# Refining a minibinder against 4-oxalocrotonate tautomerase

The target is 4-oxalocrotonate tautomerase from Bacillota, a small bacterial enzyme.

Target sequence: MPHISVKMLEGRSEEQKKKLSQALVKALTKELGCSEHYVTCTIEDFNAKEWQDVFKEEITDKPEKVYKKAEYDPKDLL

Starting 85-residue minibinder: NLLEEEDEEDENGNYDWIAIVTIDLSGIPGAKDENGDRTITLVIQAKTLARAIKKILLSLADFFRSVGLYDLAEELAAEVAAEEQ

In silico complex, binder last:
Amino acid sequence: MPHISVKMLEGRSEEQKKKLSQALVKALTKELGCSEHYVTCTIEDFNAKEWQDVFKEEITDKPEKVYKKAEYDPKDLL
Amino acid sequence: NLLEEEDEEDENGNYDWIAIVTIDLSGIPGAKDENGDRTITLVIQAKTLARAIKKILLSLADFFRSVGLYDLAEELAAEVAAEEQ
Repeated sequence: MPHISVKMLEGRSEEQKKKLSQALVKALTKELGCSEHYVTCTIEDFNAKEWQDVFKEEITDKPEKVYKKAEYDPKDLL
Repeated sequence: NLLEEEDEEDENGNYDWIAIVTIDLSGIPGAKDENGDRTITLVIQAKTLARAIKKILLSLADFFRSVGLYDLAEELAAEVAAEEQ
């Protein structure tokens, strides 16, 4: 089953995050022709200091998995 | 035209949406890279929710195109284009 994991910098409202998750789930289920019951989406907030570790673990340490690269330096968020 | 509001980086990190999106494509036939991995990661920075969604879906469409899933890629791109009208 497809899963969408969103890790993001804090500061968006719960309504904004729900709109993001709903739009992503809707788009993927429409293209797959499957029920929304089979596509899951999670959203996690991080502050700027936590983001340094998240970015290292998900991006810096796993370059082969990255299909859209950063256009910023995570240290600039501090 | 929404394109006049480009998502340009500035020195102060002036993006409203900064995210790392990881998609597990399990259950989609052929949706795997050259190493057989079905998880892809997208680093997303955007000024608006609509632009964040657009970047995510277009990046996924580019991945599908890269692995030969052309119909799926075109359907995603059409979804994005429809939302701009």

The site comprised the target's first strand (H3 to L9), the helix running from Q16 to L32, a helical stretch around W51 to I59, and the segment from K65 to Y72. The binder met it with two strands and two helices.

All structures and outcomes here were computed by prediction, and binding was never measured. Each variant carried replacements in the binder and was compared with the working design, initially the starting sequence.

## 1. A19M and I28V

This pair was expected to make little difference. In the binder's first strand, methionine kept alanine's contact with target M8 and also reached V6. The shorter valine at loop position 28 still touched target L32.

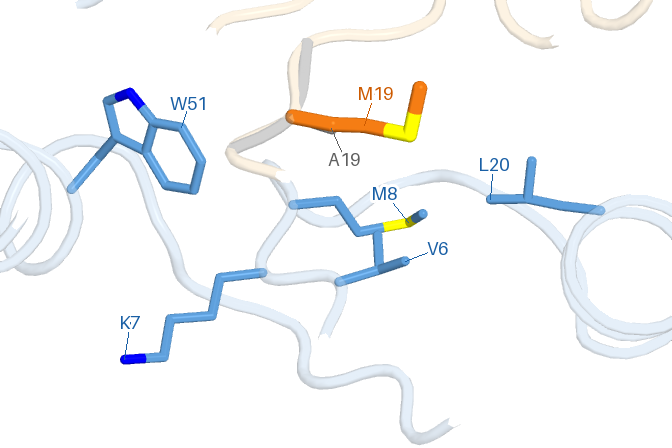
A19M beside target V6, M8 and W51, with the old side chain gray, the new one orange and target residues blue. These views use one predicted model apiece and draw its polar contacts as dashes; the text counts only contacts that most of the models share.

## 2. I53W and E79R

The predicted effect was neutral. Tryptophan stayed against target A23 and added a hydrogen bond to its backbone. Arginine traded a salt bridge with target K30 for one with E31, but now faced like charge at K30, so gain and loss may have cancelled.

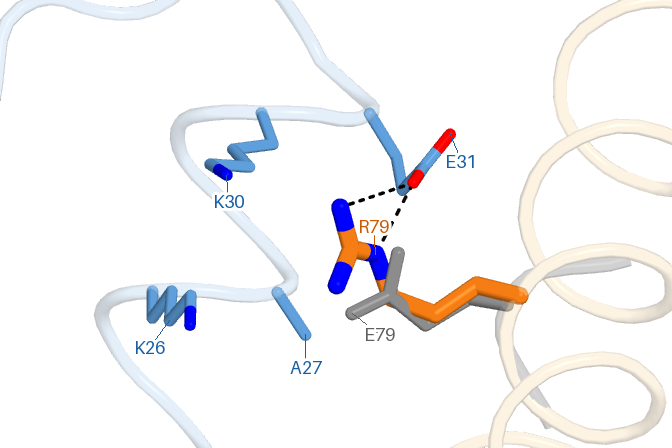
E79R with target K26, A27, K30 and E31.

## 3. A19W and D24T

These replacements were expected to hurt badly. Threonine preserved the backbone pairing with target H3. Tryptophan reached target L20, while binder W17, I20 and V21 lost contact with target L20, F55 and V6, respectively. A rigid ring may crowd a space that accepted flexible methionine.

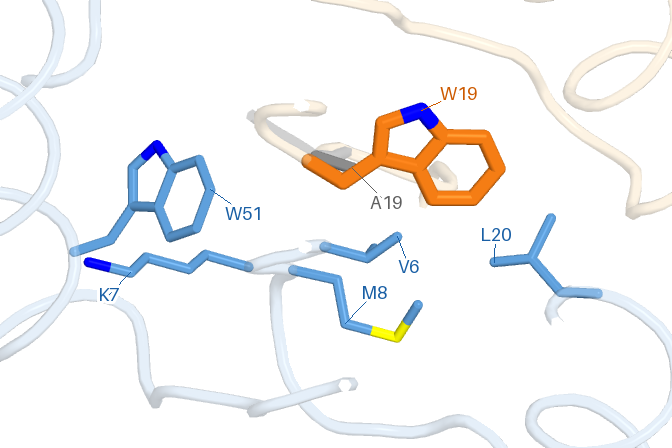
A19W among target V6, K7, M8, L20 and W51.

## 4. I20Y and L49A

A large loss was predicted. Tyrosine gained a hydrogen bond to target E58 but gave up isoleucine's contact with F55. In the binder's first helix, alanine only grazed target L20, where leucine had rested against both K19 and L20. Either loss of nonpolar contact could have contributed.

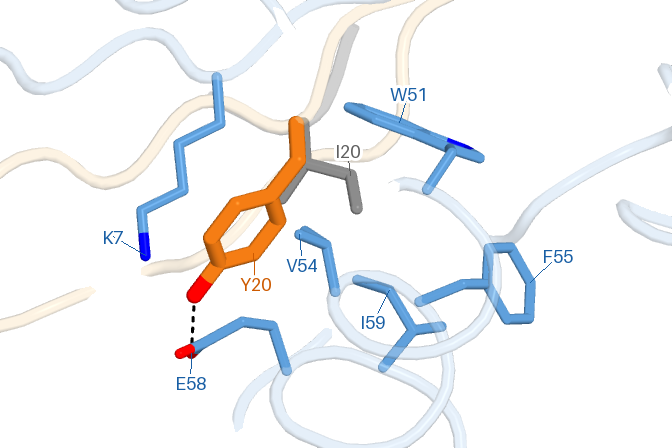
I20Y near target W51, F55, E58 and I59.

## 5. V43A and Q45E

Together these were expected to help, and the variant became the working design. In the binder's second strand, alanine lost valine's contact with target Y72 but kept I59, K69, A70 and the backbone bonds to K68. Glutamate retained the hydrogen bond to target E71's backbone and added a salt bridge with K68, despite E71's like charge. Neither replacement was tested alone.

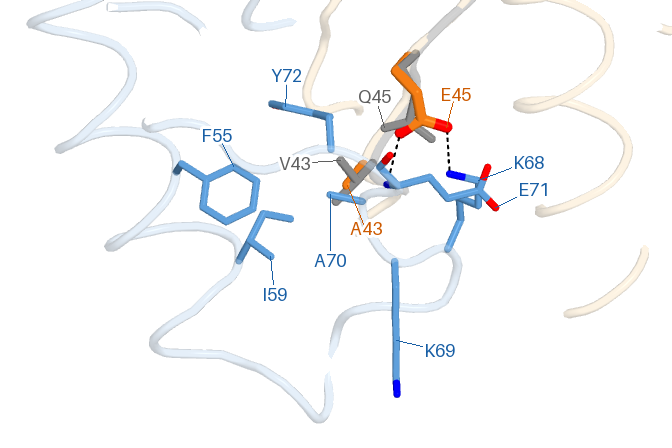
V43A and Q45E with target I59 and K68 to Y72.

## 6. A19P and A43P

The two prolines were expected to hurt. P19 only brushed the target strand, and neighboring binder I18 lost its backbone bond with target L9. P43 lost the backbone-to-backbone bond with target K68. Proline lacks an amide hydrogen and constrains the chain, which probably disturbed both strand pairings.

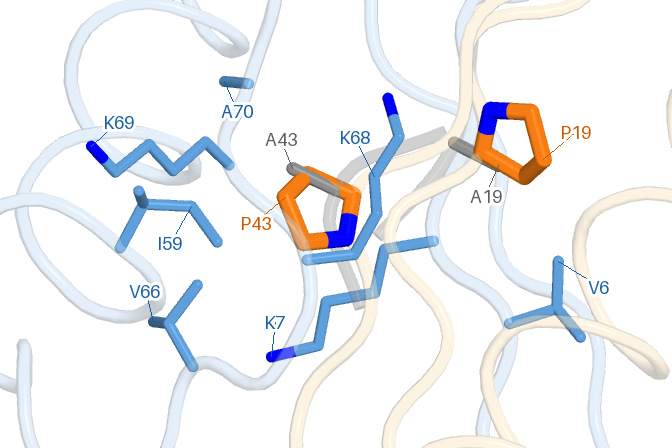
A43P and A19P with target V6, K7, I59 and K68.

## 7. F63L and E75S

The prediction was that this variant would hurt. Serine replaced a like-charge encounter with target E31 by a hydrogen bond, and leucine still touched target Y67. Elsewhere, binder S66 lost its hydrogen bond to Y67 and binder I23 left target I4. The contacts offered no clear cause.

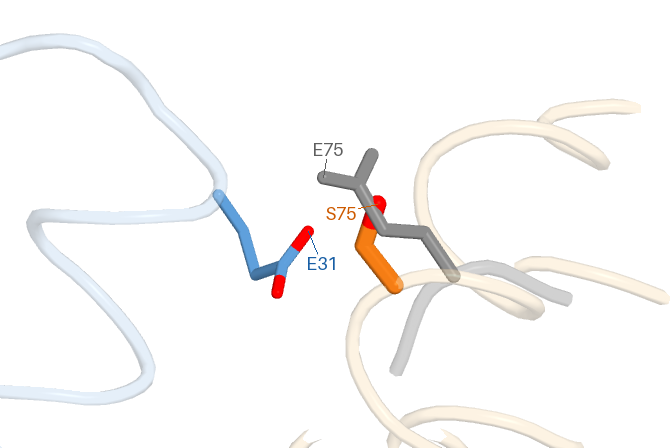
E75S beside target E31.

## 8. V21I and E45N

This combination was expected to hurt. Isoleucine rested more firmly against target V6, although binder I23 lost target I4. Asparagine hydrogen-bonded to target E71 but gave up the K68 salt bridge. Which change mattered was unclear.

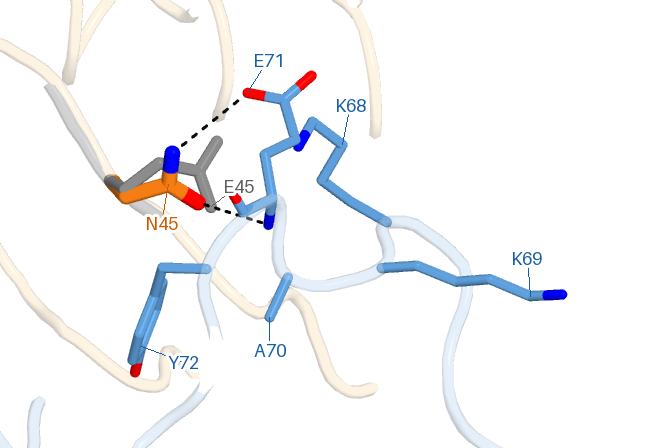
E45N alongside target K68 to Y72.

## 9. I20T and E79L

Little change was expected. Threonine kept the backbone bond to target K7 but lost V54 and F55, while leucine shed the like charge near target E31 and settled against A27 and K30. The effects may have offset each other, or contact with F55 may be dispensable.

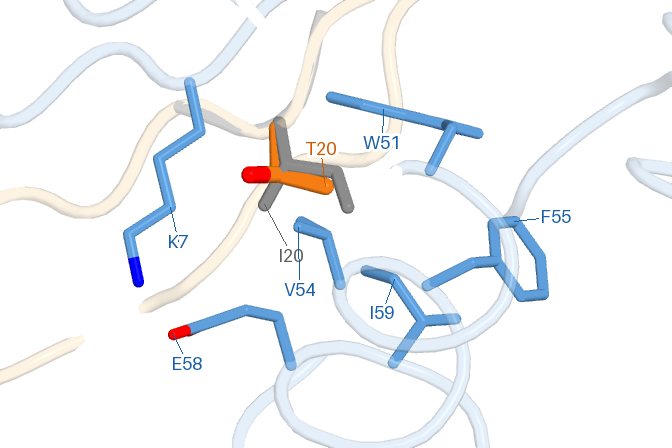
I20T with target K7, W51, V54, F55, E58 and I59.

## 10. W17Q and T41L

These replacements were expected to hurt. Tryptophan had covered target M8, R12, Q16 and L20, whereas glutamine reached only R12. Leucine added contact with target K62, K65 and V66, so losing the broad aromatic surface seemed the likelier cause.

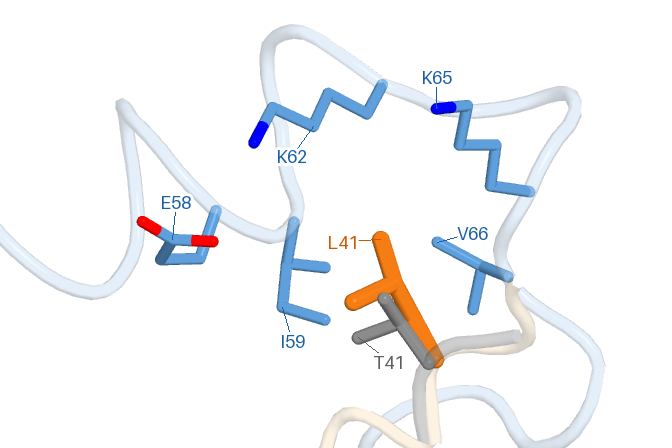
T41L near target K62, K65 and V66.

## 11. A43R and F63E

This variant was expected to hurt severely. Arginine lost alanine's backbone bonds to target K68 and its contact with A70, and binder T41 came unpaired from target Y67. Glutamate still touched Y67, but put a charge where a ring had been. The long arginine may have pried the strands apart.

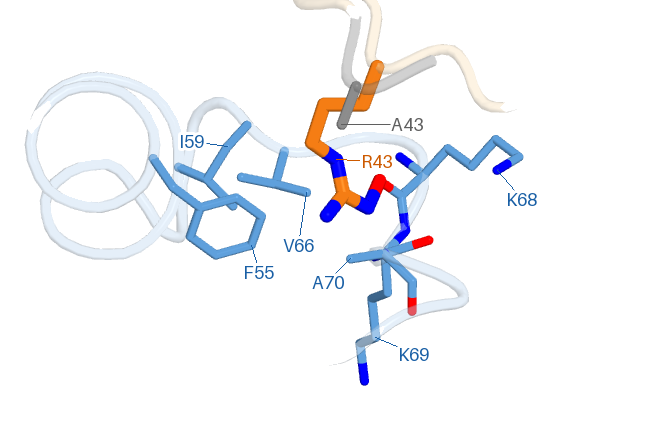
A43R among target I59, K68, K69 and A70.

## 12. T41V and S59E

No real effect was predicted. Valine kept threonine's backbone bonds and added contact with target K65 and V66. Glutamate leaned on target K68, which serine had only skimmed. Meanwhile, binder A43 lost target I59, perhaps offsetting those gains.

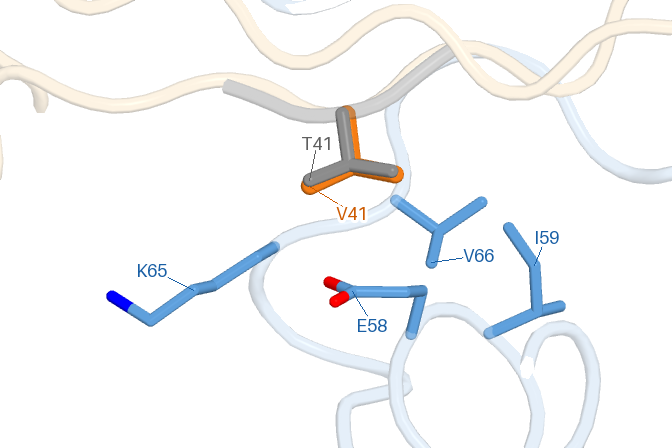
T41V with target E58, I59, K65 and V66.

## 13. L42Q and L49D

Both leucines became polar, a change expected to hurt. Glutamine kept target K68 but lost Y67. Aspartate left target K19 and L20 and scarcely reached Q16. As with alanine at position 49, removing a greasy side chain from the target helix was a plausible cost.

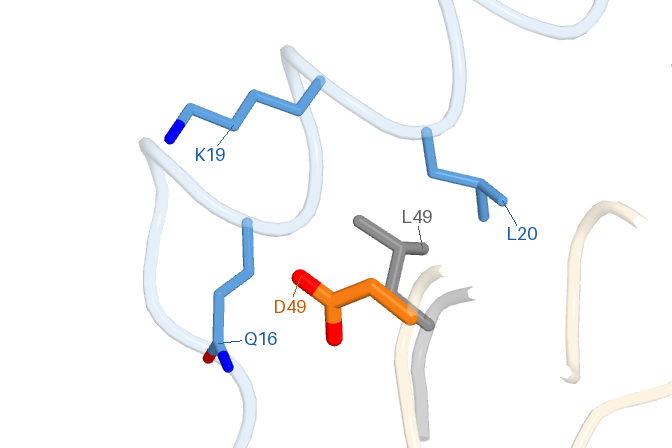
L49D near target Q16, K19 and L20.

## 14. I23E and L76A

The pair was expected to hurt. Isoleucine had lain against target I4, while glutamate hardly met I4 or L28, nonpolar neighbors that suit a charge poorly. Alanine also lost most of leucine's contact with target E31.

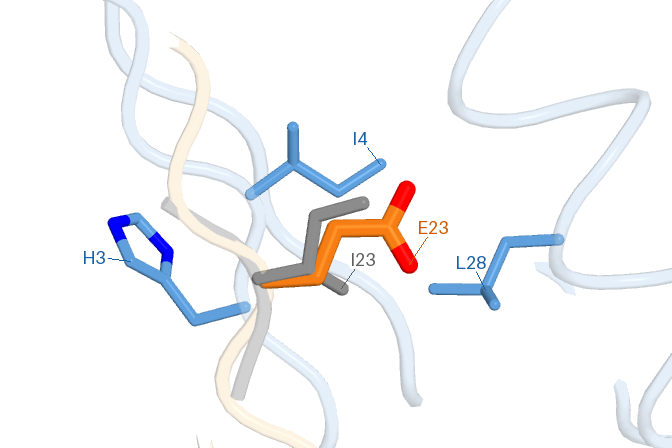
I23E beside target H3, I4 and L28.

## 15. E34K and E45Q

These were expected neither to help nor to hurt. Loop position 34 made no lasting target contact with either residue. Glutamine kept target Y72 but lost the K68 salt bridge and all interactions with E71, including the like-charge one. The bridge therefore looked dispensable, and its loss alone probably did not explain the asparagine variant.

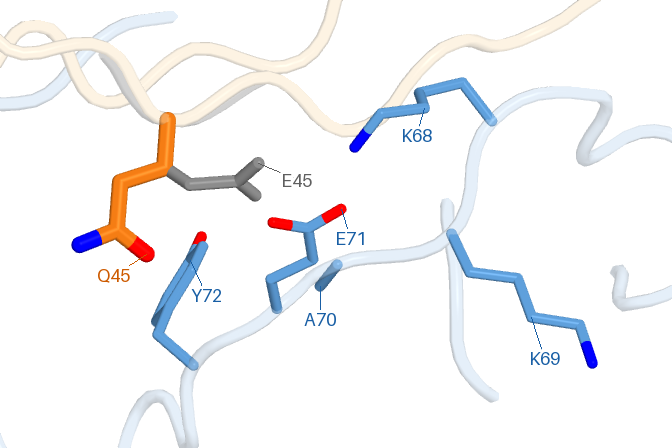
E45Q alongside target K68 to Y72.

## 16. I18L and L42I

Although conservative, these replacements were expected to hurt. Leucine at 18 kept target L9, Y72 and L77 but lost W51. Isoleucine at 42 lost target Y67, as glutamine had. Side-chain branching may matter here as well as hydrophobicity.

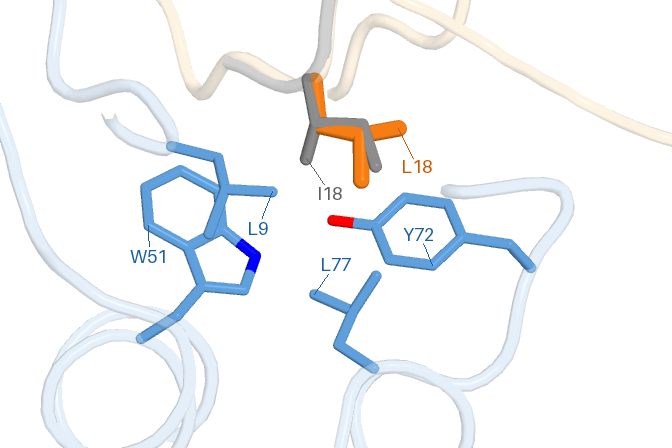
I18L among target L9, W51, Y72 and L77.

## 17. T41I and L72K

This variant was expected to help and became the working design. Isoleucine preserved threonine's backbone bonds while adding contact with target K62, K65 and V66. In the binder's second helix, lysine kept leucine's contact with target E31 and added a salt bridge and a hydrogen bond to its backbone. Lysine may have mattered more, since the valine and leucine variants at 41 brought no gain, but neither replacement was isolated.

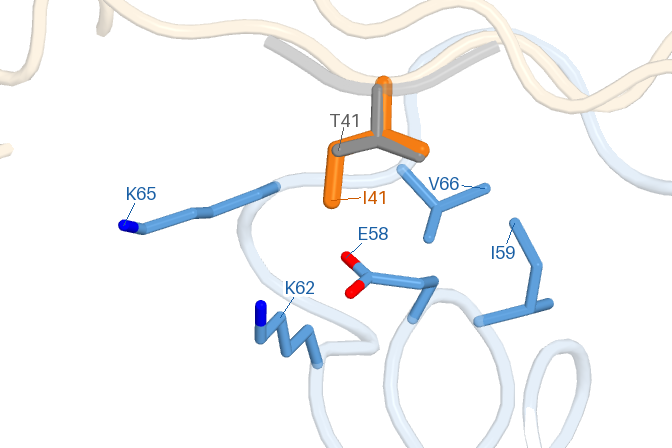
T41I with target E58, I59, K62, K65 and V66.

## The resulting design

The best design carried T41I, V43A, Q45E and L72K. It was predicted to improve on the start, and its interface was modelled with confidence.

Final sequence: NLLEEEDEEDENGNYDWIAIVTIDLSGIPGAKDENGDRTIILAIEAKTLARAIKKILLSLADFFRSVGLYDKAEELAAEVAAEEQ

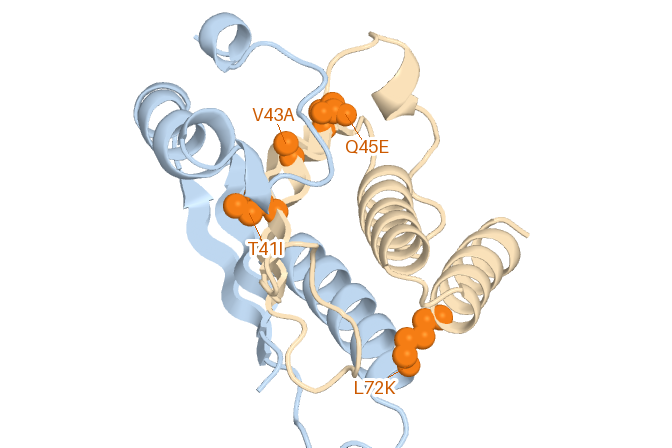
The final complex, with the target pale blue, the binder pale orange and side chains that differ from the start as orange spheres.

## What this target wants

Because replacements came in pairs, preferences at single positions remain inferences. The predictions favor intact backbone pairing along both binder strands: positions 18 to 24 with target H3 to L9, and positions 41 and 43 with target K65 to K68.

Around that frame, they favor a broad aromatic at binder position 17, isoleucine at 18 and 23, and leucine at 42 and 49. Position 19 suited alanine or methionine, 20 isoleucine or threonine, and 45 glutamate or glutamine. The favored combinations included a small alanine at 43, isoleucine at 41 and lysine at 72 facing target E31. Binder F63 and L76 seem worth keeping, while position 79 was tolerant.

The predictions argue against proline in the paired strands, bulky rings at 19 or 20, arginine at 43, and acidic residues at the nonpolar positions 23, 49 and 63.